# Side-chain swaps in a nanobody directed at a Streptomyces STAS domain

The site on this STAS domain-containing protein from Streptomyces posed a problem of mixed chemistry. Aliphatic side chains from strands and a helix lay close to charged groups, so a binder had to cover a greasy surface without leaving nearby polar atoms stripped of water and unpartnered. The binder was a nanobody (VHH), and both chains are numbered sequentially, without an antibody numbering scheme.

Target sequence: MLQLIGRRDDLVIAALEGEVDFSTSERVRAAGELLLADCRCLVLDTASLTFIDSSGITALLTLWHRLHQQQGALVLAIPDAALRQRMRYLGLDNILCVTTTLHDALAQAQVLTTAPRPRLLQGEAGPT

Starting nanobody: QVQLQESGGGLVQAGGSLRLSCAASGRYLKYFALGWFRQAPGKEREFVATIAPGDGSTYYTDSVKGRFTISRDNAKNTVYLQMNSLKPDDTAVYYCAAEFALGDPSSRESDYDYWGQGTQVTVSS

Co-folded model of the target and the binder:
Amino acid sequence: MLQLIGRRDDLVIAALEGEVDFSTSERVRAAGELLLADCRCLVLDTASLTFIDSSGITALLTLWHRLHQQQGALVLAIPDAALRQRMRYLGLDNILCVTTTLHDALAQAQVLTTAPRPRLLQGEAGPT
Amino acid sequence: QVQLQESGGGLVQAGGSLRLSCAASGRYLKYFALGWFRQAPGKEREFVATIAPGDGSTYYTDSVKGRFTISRDNAKNTVYLQMNSLKPDDTAVYYCAAEFALGDPSSRESDYDYWGQGTQVTVSS
């Protein structure tokens, strides 16, 4: 299933968890589309993804297409080497941005987010 | 998902002190700014203080600077708000909140994705 982790400006970060197959892929697609309002970049962390089939991949490609239509991007953090190899075998690494770690996915996403966000806070370093 | 639970509210006389705690749990907490907001009766919820993930930089609204201190114990996943020199104007429900922060944390309530249920602080004159 798809779980919101957080949002910042036009960046959305979510976890893709469990099994994503013909019985669950529509729920994943629908949940993902709800997150796309004012979204330039969706980052999916797949660390807790246990299974994905062609139905699940189709759901992800549908979300990528929706983001692409609004000049956005879909980034997948895929720590599982077998799944990364499968993505390469299917040629999907030419369409989807795939990274190994969430940290690297967030770095890619920062390049893609351009919406201004006033940061008017004055911080205090040190003991406070 | 992030779960937040406040504690430590209560009744205190003006000039007194109170320490609020917020127990946090969840995946990816190390990427979250944790902060405090408050809502006085009949007013909008307002930013009080936040502490950044990583370097632990702290940020305060002007009306509490020098009186309130936010701190974070990463081993216990707990954030604290030490409130000193309390004034009747500090009376409010205090909420713990969490934001997935990629840089400097925000003072905007809409940027915080996870919220506690709040704890009442009442400062009597």
């Amino acid at each position: 299933m798809l779980q919101l982790i957080g949002r910042r400006d036009d960046l959305v970060i979510a976890a893709l968890e469990g099994e994503v197959d013909f019985s669950t892929s529509e729920r994943v697609r629908a949940a993902g589309e709800l997150l796309l309002a004012d979204c330039r970049c969706l980052v999916l962390d797949t660390a807790s993804l246990t299974f994905i089939d062609s139905s699940g991949i189709t759901a992800l490609l549908t979300l990528w297409h929706r983001l692409h239509q609004q000049q956005g991007a879909l980034v997948l953090a895929i720590p599982d080497a077998a799944l990364r190899q499968r993505m390469r075998y299917l040629g999907l690494d030419n369409i989807l941005c795939v990274t190994t770690t969430l940290h690297d996915a967030l770095a890619q996403a920062q390049v893609l987010t351009t919406a201004p966000r006033p940061r008017l806070l004055q911080g205090e370093a040190g003991p406070t | 998902q992030v779960q937040l639970q406040e504690s430590g509210g209560g009744l205190v006389q003006a000039g007194g002190s109170l320490r609020l705690s917020c127990a946090a749990s969840g995946r990816y907490l190390k990427y979250f700014a944790l902060g405090w907001f408050r809502q006085a009766p009949g007013k909008e919820r307002e930013f009080v203080a936040t502490i950044a993930p990583g370097d632990g930089s702290t940020y305060y609204t002007d009306s509490v600077k020098g009186r309130f201190t936010i701190s974070r114990d990463n081993a216990k996943n707990t954030v604290y708000l030490q409130m000193n020199s309390l004034k009747p104007d500090d009376t409010a429900v205090y909420y713990c909140a969490a934001e997935f922060a990629l840089g400097d944390p925000s003072s905007r309530e809409s940027d915080y994705d996870y919220w506690g249920q709040g704890t009442q602080v009442t400062v009597s004159s």

All structures and effects described here were computed, and none was measured by experiment. Each variant was built on, and compared with, the best design so far, called the incumbent.

In the starting model, the binder's Tyr28, Phe32 and Phe100 gathered around the target's Ile5, while its Tyr31 and Leu102 lay against a helix. Binder Glu99 paired with target Arg8 and Arg119, and several other residues touched the target's C-terminal stretch, from Arg117 onward.

## Y28V

In simulations of the complex, the Y28V variant was predicted to bind less favorably than the starting design. In CDR1, Tyr28 had packed against the target's Ile5 and Asp45 and hydrogen-bonded to the latter. Valine is much shorter and has no hydroxyl, so it probably could not fill either role, although the variant gave no reliable pose in which to check this.

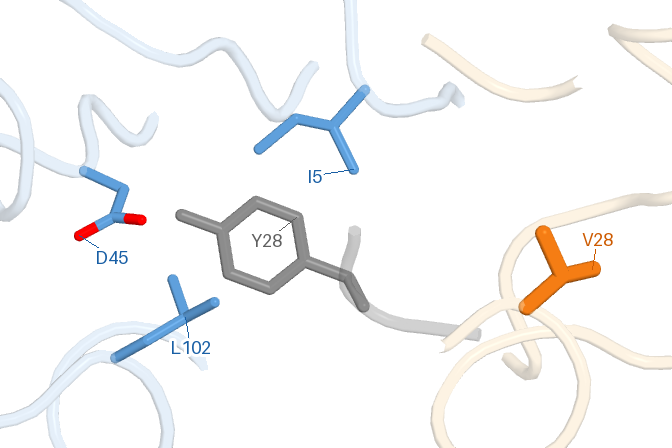
Y28V laid onto the earlier pose near target Ile5, Asp45 and Leu102, with the old side chain gray, the new one orange and target residues blue. In every panel, a dashed line is a polar contact in that particular model; only those that persist from model to model count as bonds in the text.

## D104E

When D104E was introduced, predicted binding improved. Asp104, in CDR3, had made a backbone hydrogen bond to the target's Arg119, whereas Glu104 only grazed Arg8, Arg119, Leu120 and Leu121. A longer acidic side chain may suit these arginine-rich surroundings, but no salt bridge appeared, and the contacts did not explain the gain. The variant became the incumbent.

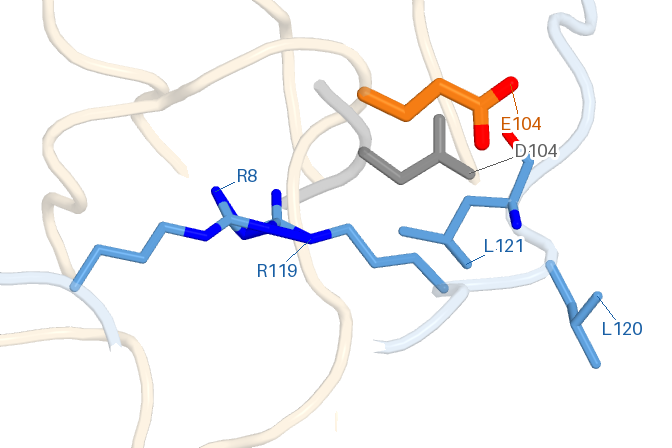
D104E with target Arg8, Arg119, Leu120 and Leu121.

## S106R

S106R appeared strongly detrimental to predicted binding. Ser106 of CDR3 had rested against the target's Arg119, and with arginine in its place the complex could not be modelled with confidence. A long cation may have been hard to accommodate beside Arg119 in this incumbent's arrangement. The swap was set aside.

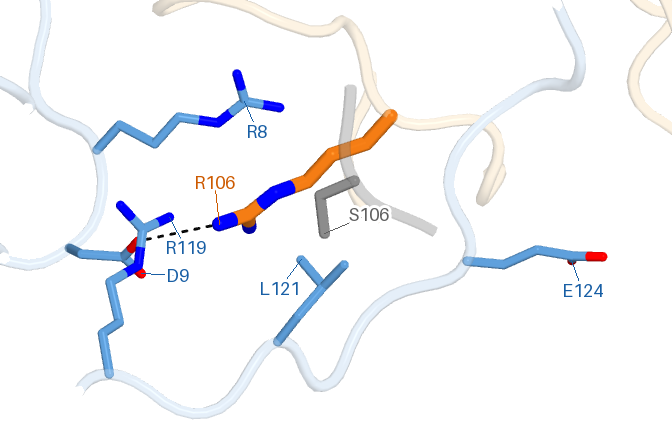
S106R with target Arg8, Asp9, Arg119, Leu121 and Glu124.

## P105I

The P105I variant was predicted to bind far less favorably than the incumbent. Pro105 had only brushed the target's Arg119 and Leu121, and the variant had no dependable pose. Because proline restricts the backbone, its value probably lay in shaping CDR3 more than in direct contact, and it was retained.

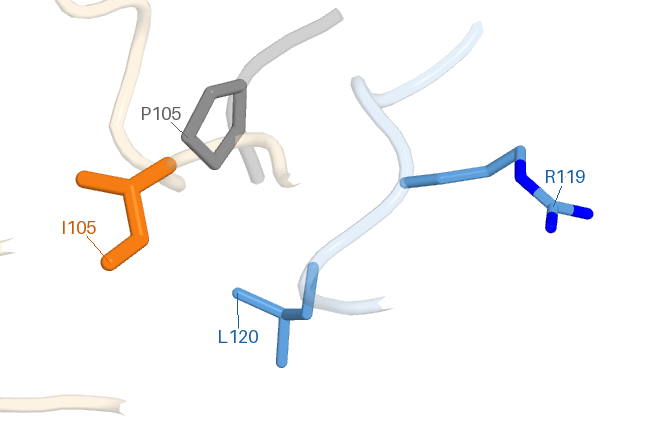
P105I with target Arg119 and Leu120.

## D113M

Introducing D113M greatly improved predicted binding. Asp113, late in CDR3, had made only glancing contact with the target's Gly6 and Arg7 in the incumbent. Met113 packed against Leu4 and Gly6, while binder Ser106 lost its packing on Arg119. A flexible, nonpolar side chain plausibly suited this strand better than a carboxylate, which is costly to desolvate without a partner. The swap was carried forward.

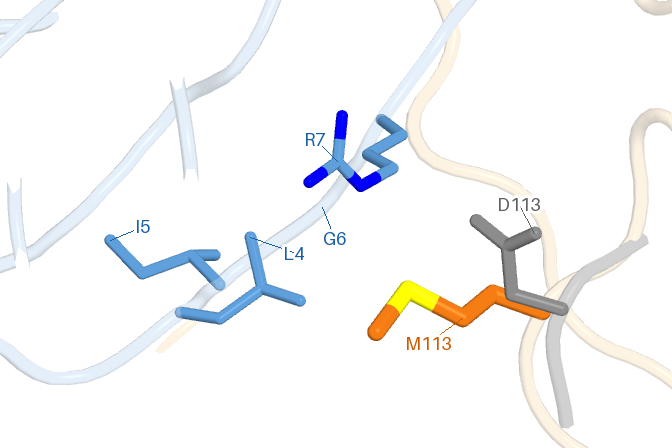
D113M with target Leu4, Ile5, Gly6 and Arg7.

## G56L

G56L appeared inconsequential for predicted binding. Neither glycine nor leucine at this CDR2 position held a steady contact with the target, so the added hydrophobic surface presumably had nothing to bury itself against. The incumbent stood.

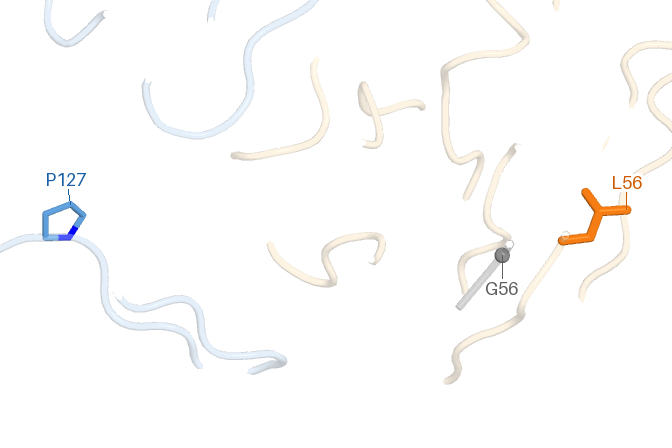
G56L with target Pro127.

## F100Y

In simulations, the F100Y variant was predicted to bind far less favorably than the incumbent. Phe100 of CDR3 had packed among the target's Ile5, Ile13 and Leu106, where strands and helix formed a hydrophobic patch. The tyrosine variant yielded no trustworthy pose. Its added hydroxyl would probably have been crowded there, or buried without a hydrogen-bonding partner, and phenylalanine was kept.

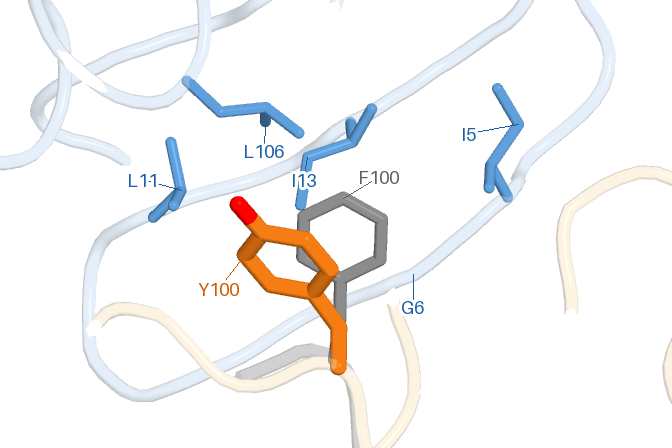
F100Y with target Ile5, Gly6, Leu11, Ile13 and Leu106.

## S106E

When S106E was introduced, predicted binding weakened sharply. Binder Ser106 had been in marginal contact with the target's Leu120, and Glu106 formed a salt bridge with Arg8. However, the pose shifted and binder Tyr59 lost its packing on Leu120. The new ion pair evidently did not repay the rearrangement, perhaps because the binder already placed the acidic Glu99 and Glu104 in this region. The swap was dropped.

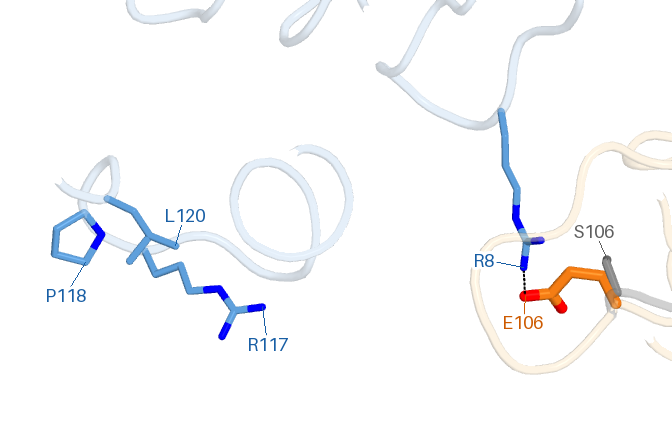
S106E with target Arg8, Arg117, Pro118 and Leu120.

## S106R

S106R, now made on the incumbent carrying Met113, appeared beneficial to predicted binding. Where serine had grazed the target's Leu120, Arg106 formed a salt bridge with Asp9 and packed along Arg8, despite their like charges. The pose shifted, Tyr59 again left Leu120, and binder Phe100 gained a backbone hydrogen bond to Arg8.

Because the glutamate variant had also lost the Tyr59 contact, that loss alone could not account for the opposite outcomes. The background differed from that of the earlier arginine variant only by D113M, which had already drawn position 106 off Arg119 and may thereby have let arginine reach Asp9. This variant became the incumbent.

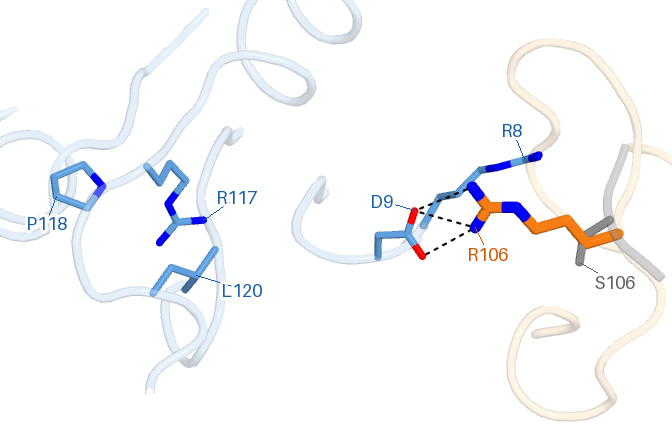
S106R with target Arg8, Asp9, Arg117, Pro118 and Leu120.

## Y114D

The Y114D variant was computed to bind far less favorably than the incumbent. Tyr114, at the end of CDR3, had hydrogen-bonded to the backbone of the target's Ile5. Aspartate kept no steady contact, and the pose moved. It was probably too short to reach the strand, so an anchor was lost. Tyrosine stayed.

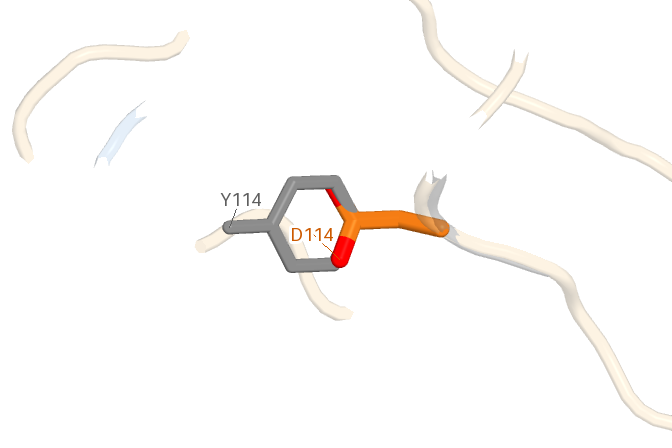
Y114D, with the old binder laid onto the new pose and no target residue close enough to be drawn.

## K30M + Y59K + R108K

When K30M + Y59K + R108K was introduced, predicted binding improved. These positions, in CDR1, CDR2 and CDR3 respectively, had no steady target contact before or after the swaps. Elsewhere, binder Arg27 gained a salt bridge with the target's Asp45. The effect may therefore have been indirect, and it could not be assigned to any one swap. All three were carried forward.

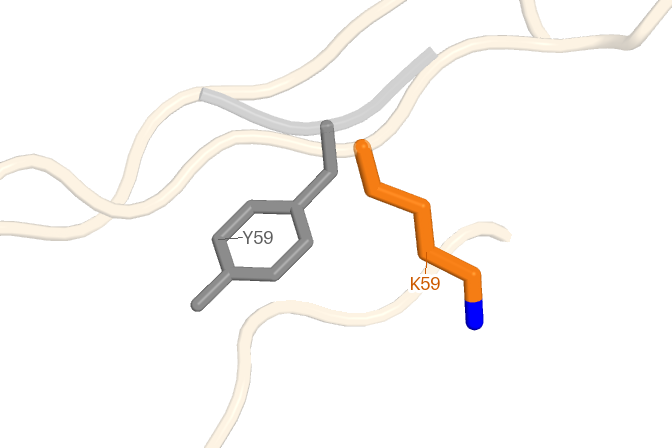
Y59K, with no target residue close enough to be drawn.

## F32L + E99D + M113Q

F32L + E99D + M113Q appeared strongly detrimental to predicted binding. Leu32 lost the packing that Phe32 had made on the target's Ile5. Asp99 preserved the salt bridge to Arg8, but Gln113 gave up methionine's contact with Leu4 and only skimmed Arg7, Arg8 and Asp9.

Binder Tyr28 also lost its packing on Ala15 and Asp45, and Phe100 its packing on target Leu106. New contacts from binder Gln1 to Leu4, and from binder Leu102 to Leu106 and Ala107, did not compensate. The hydrophobic center seemed to have loosened, though no single swap could be blamed, and none was kept.

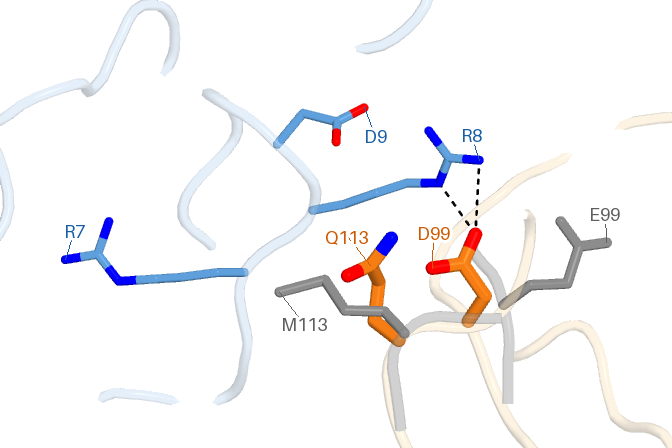
M113Q and E99D with target Arg7, Arg8 and Asp9, the old binder laid onto the new pose.

## M113Y

In simulations, the M113Y variant was predicted to bind far less favorably than the incumbent. Tyrosine lost methionine's packing on the target's Leu4 and made only slight contact with Gly6, although binder Leu102 gained contacts with target Arg8 and Leu106. A rigid ring with a polar tip probably could not settle against the strand as methionine had, and the swap was rejected.

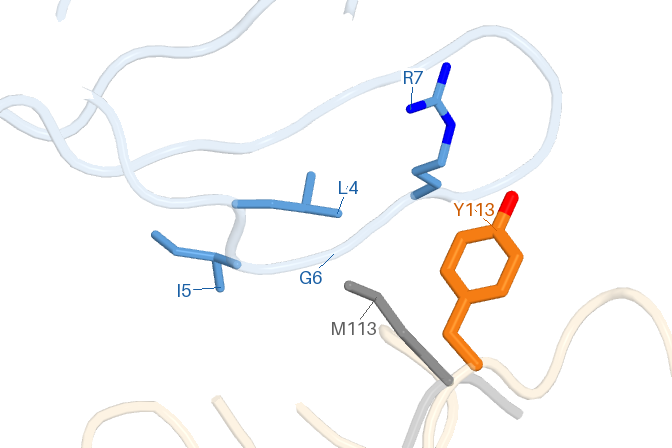
M113Y with target Leu4, Ile5, Gly6 and Arg7.

## G103E

Introducing G103E markedly weakened predicted binding. Gly103 of CDR3 had lightly touched the target's Arg8 and Gln110, and glutamate added a hydrogen bond to Gln110, so the contacts did not explain the loss. The loop may have needed glycine's small size or backbone freedom, and glycine was retained.

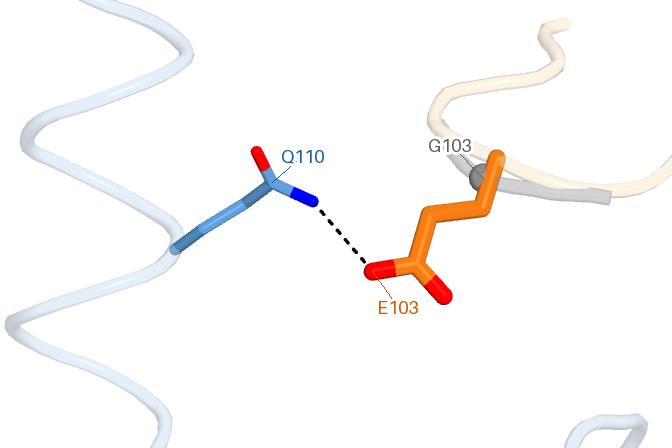
G103E with target Gln110.

## E99Q

E99Q appeared to make little difference to predicted binding. The salt bridge from this CDR3 residue to the target's Arg8 became a hydrogen bond, and binder Leu102 gained packing on target Leu106. A neutral polar partner thus seemed sufficient for Arg8 here. With no clear gain, the incumbent kept Glu99.

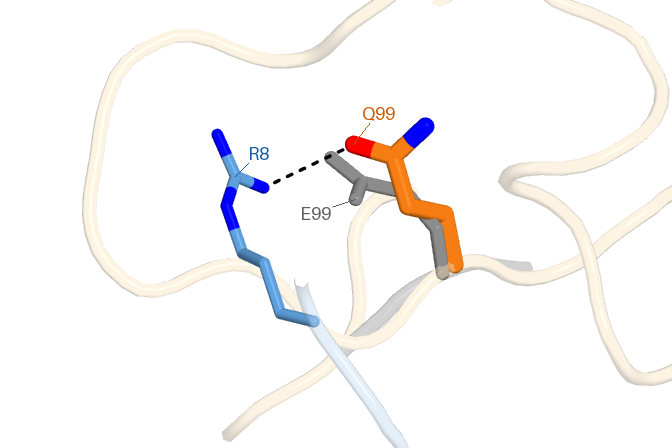
E99Q with target Arg8.

## M113F

The M113F variant was predicted to bind less favorably than the incumbent. Phenylalanine packed on the target's Leu4, as methionine had, which may be why the penalty was smaller than with tyrosine. Hydrophobicity alone was apparently not enough, and methionine's slender, adaptable chain probably fitted better. It remained in place.

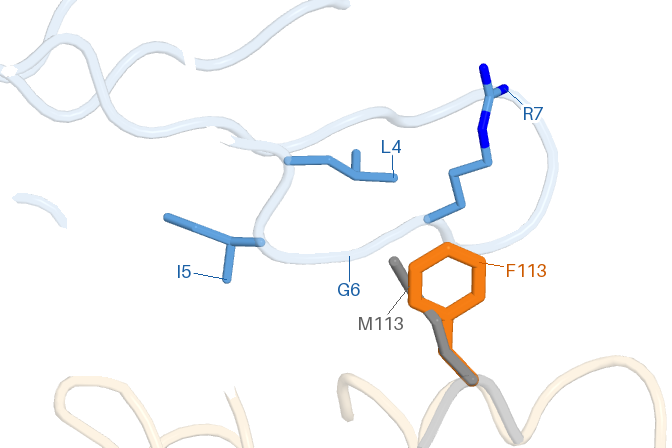
M113F with target Leu4, Ile5, Gly6 and Arg7.

## Y28F

When Y28F was introduced, predicted binding weakened greatly. Phenylalanine preserved the ring's packing against the target's Ile5, Ala15, Asp45 and Leu102, but lost the hydrogen bond to Asp45. The swap isolated the hydroxyl and suggested that a carboxylate covered by the ring needed a donor, a reading consistent with the valine variant. Tyr28 was kept.

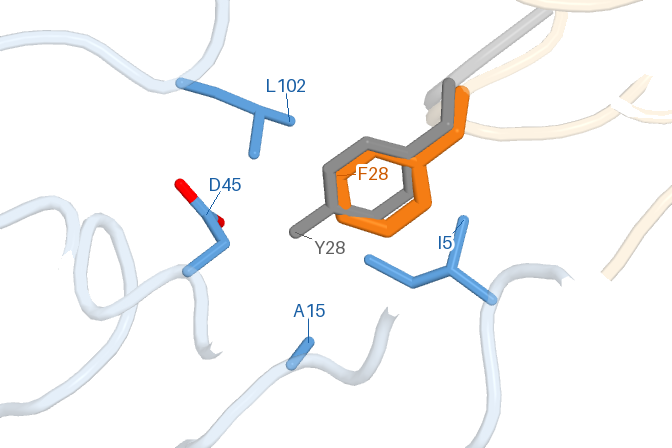
Y28F with target Ile5, Ala15, Asp45 and Leu102.

## S57R + E104D + R106S

S57R + E104D + R106S appeared highly detrimental to predicted binding. Position 57, in CDR2, had no steady target contact with either side chain, and Asp104 retained the backbone hydrogen bond that Glu104 had made to the target's Arg8. Ser106 lost the salt bridge to Asp9 and scarcely reached Arg8, while binder Arg27 lost its bridge to Asp45. Undoing two earlier gains plausibly caused the decline, but the contributions could not be separated. The incumbent was unchanged.

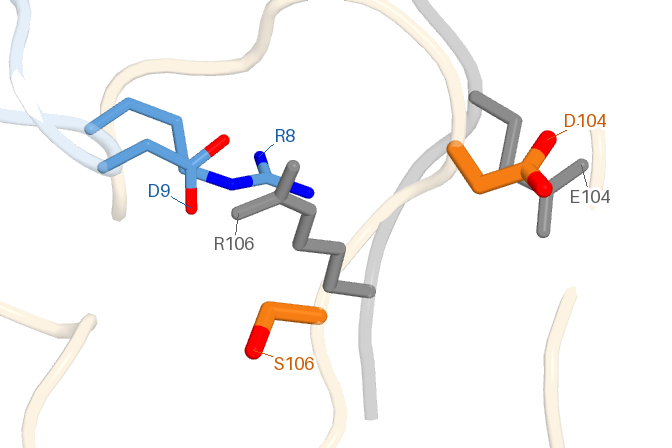
R106S and E104D with target Arg8 and Asp9.

## The final design

The best design carried K30M + Y59K + D104E + S106R + R108K + D113M. It was predicted to bind far more favorably than the starting nanobody, with a confidently modelled interface that no longer included steady contacts with the target's C-terminal stretch.

Final nanobody: QVQLQESGGGLVQAGGSLRLSCAASGRYLMYFALGWFRQAPGKEREFVATIAPGDGSTKYTDSVKGRFTISRDNAKNTVYLQMNSLKPDDTAVYYCAAEFALGEPRSKESDYMYWGQGTQVTVSS

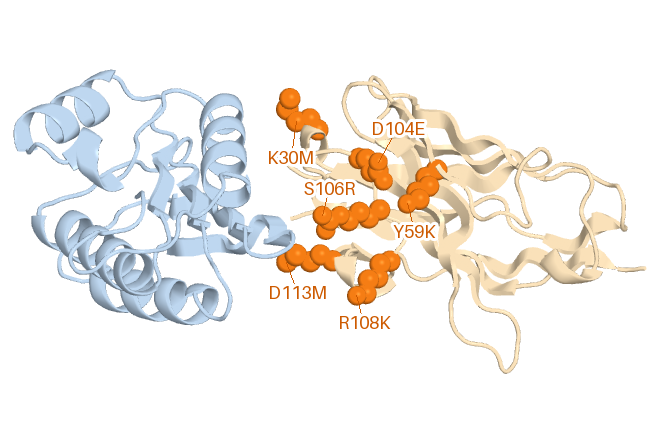
The final complex, with the target pale blue, the binder pale orange and side chains that differ from the start as orange spheres.

## What the target asked of a binder

The predictions favored an aromatic cluster around the target's Ile5, with hydroxyls matched to their surroundings. Binder position 28 needed tyrosine to cover nonpolar surface and hydrogen-bond to Asp45, whereas position 100 needed phenylalanine against Ile5, Ile13 and Leu106. Tyr114 anchored the binder to the Ile5 backbone, and flexible methionine at 113 best suited target Leu4. Binder Arg27, Tyr31, Phe32 and Leu102 also contributed contacts, but were not tested individually.

At the charged loop, the predictions favored arginine at binder position 106 to pair with target Asp9, though only once Met113 was present. Target Arg8 was held by backbone hydrogen bonds from binder residues 100, 102 and 104, and accepted either glutamate or glutamine at 99. Glutamate was preferred to aspartate at 104.

The predictions disfavored removing the hydroxyl at 28, adding one at 100, placing aspartate or a ring at 113, and putting an acid at 106 or 114. They also favored leaving Gly103 and Pro105 alone, probably to preserve the shape of CDR3, since a new hydrogen bond or salt bridge did not by itself make a better design.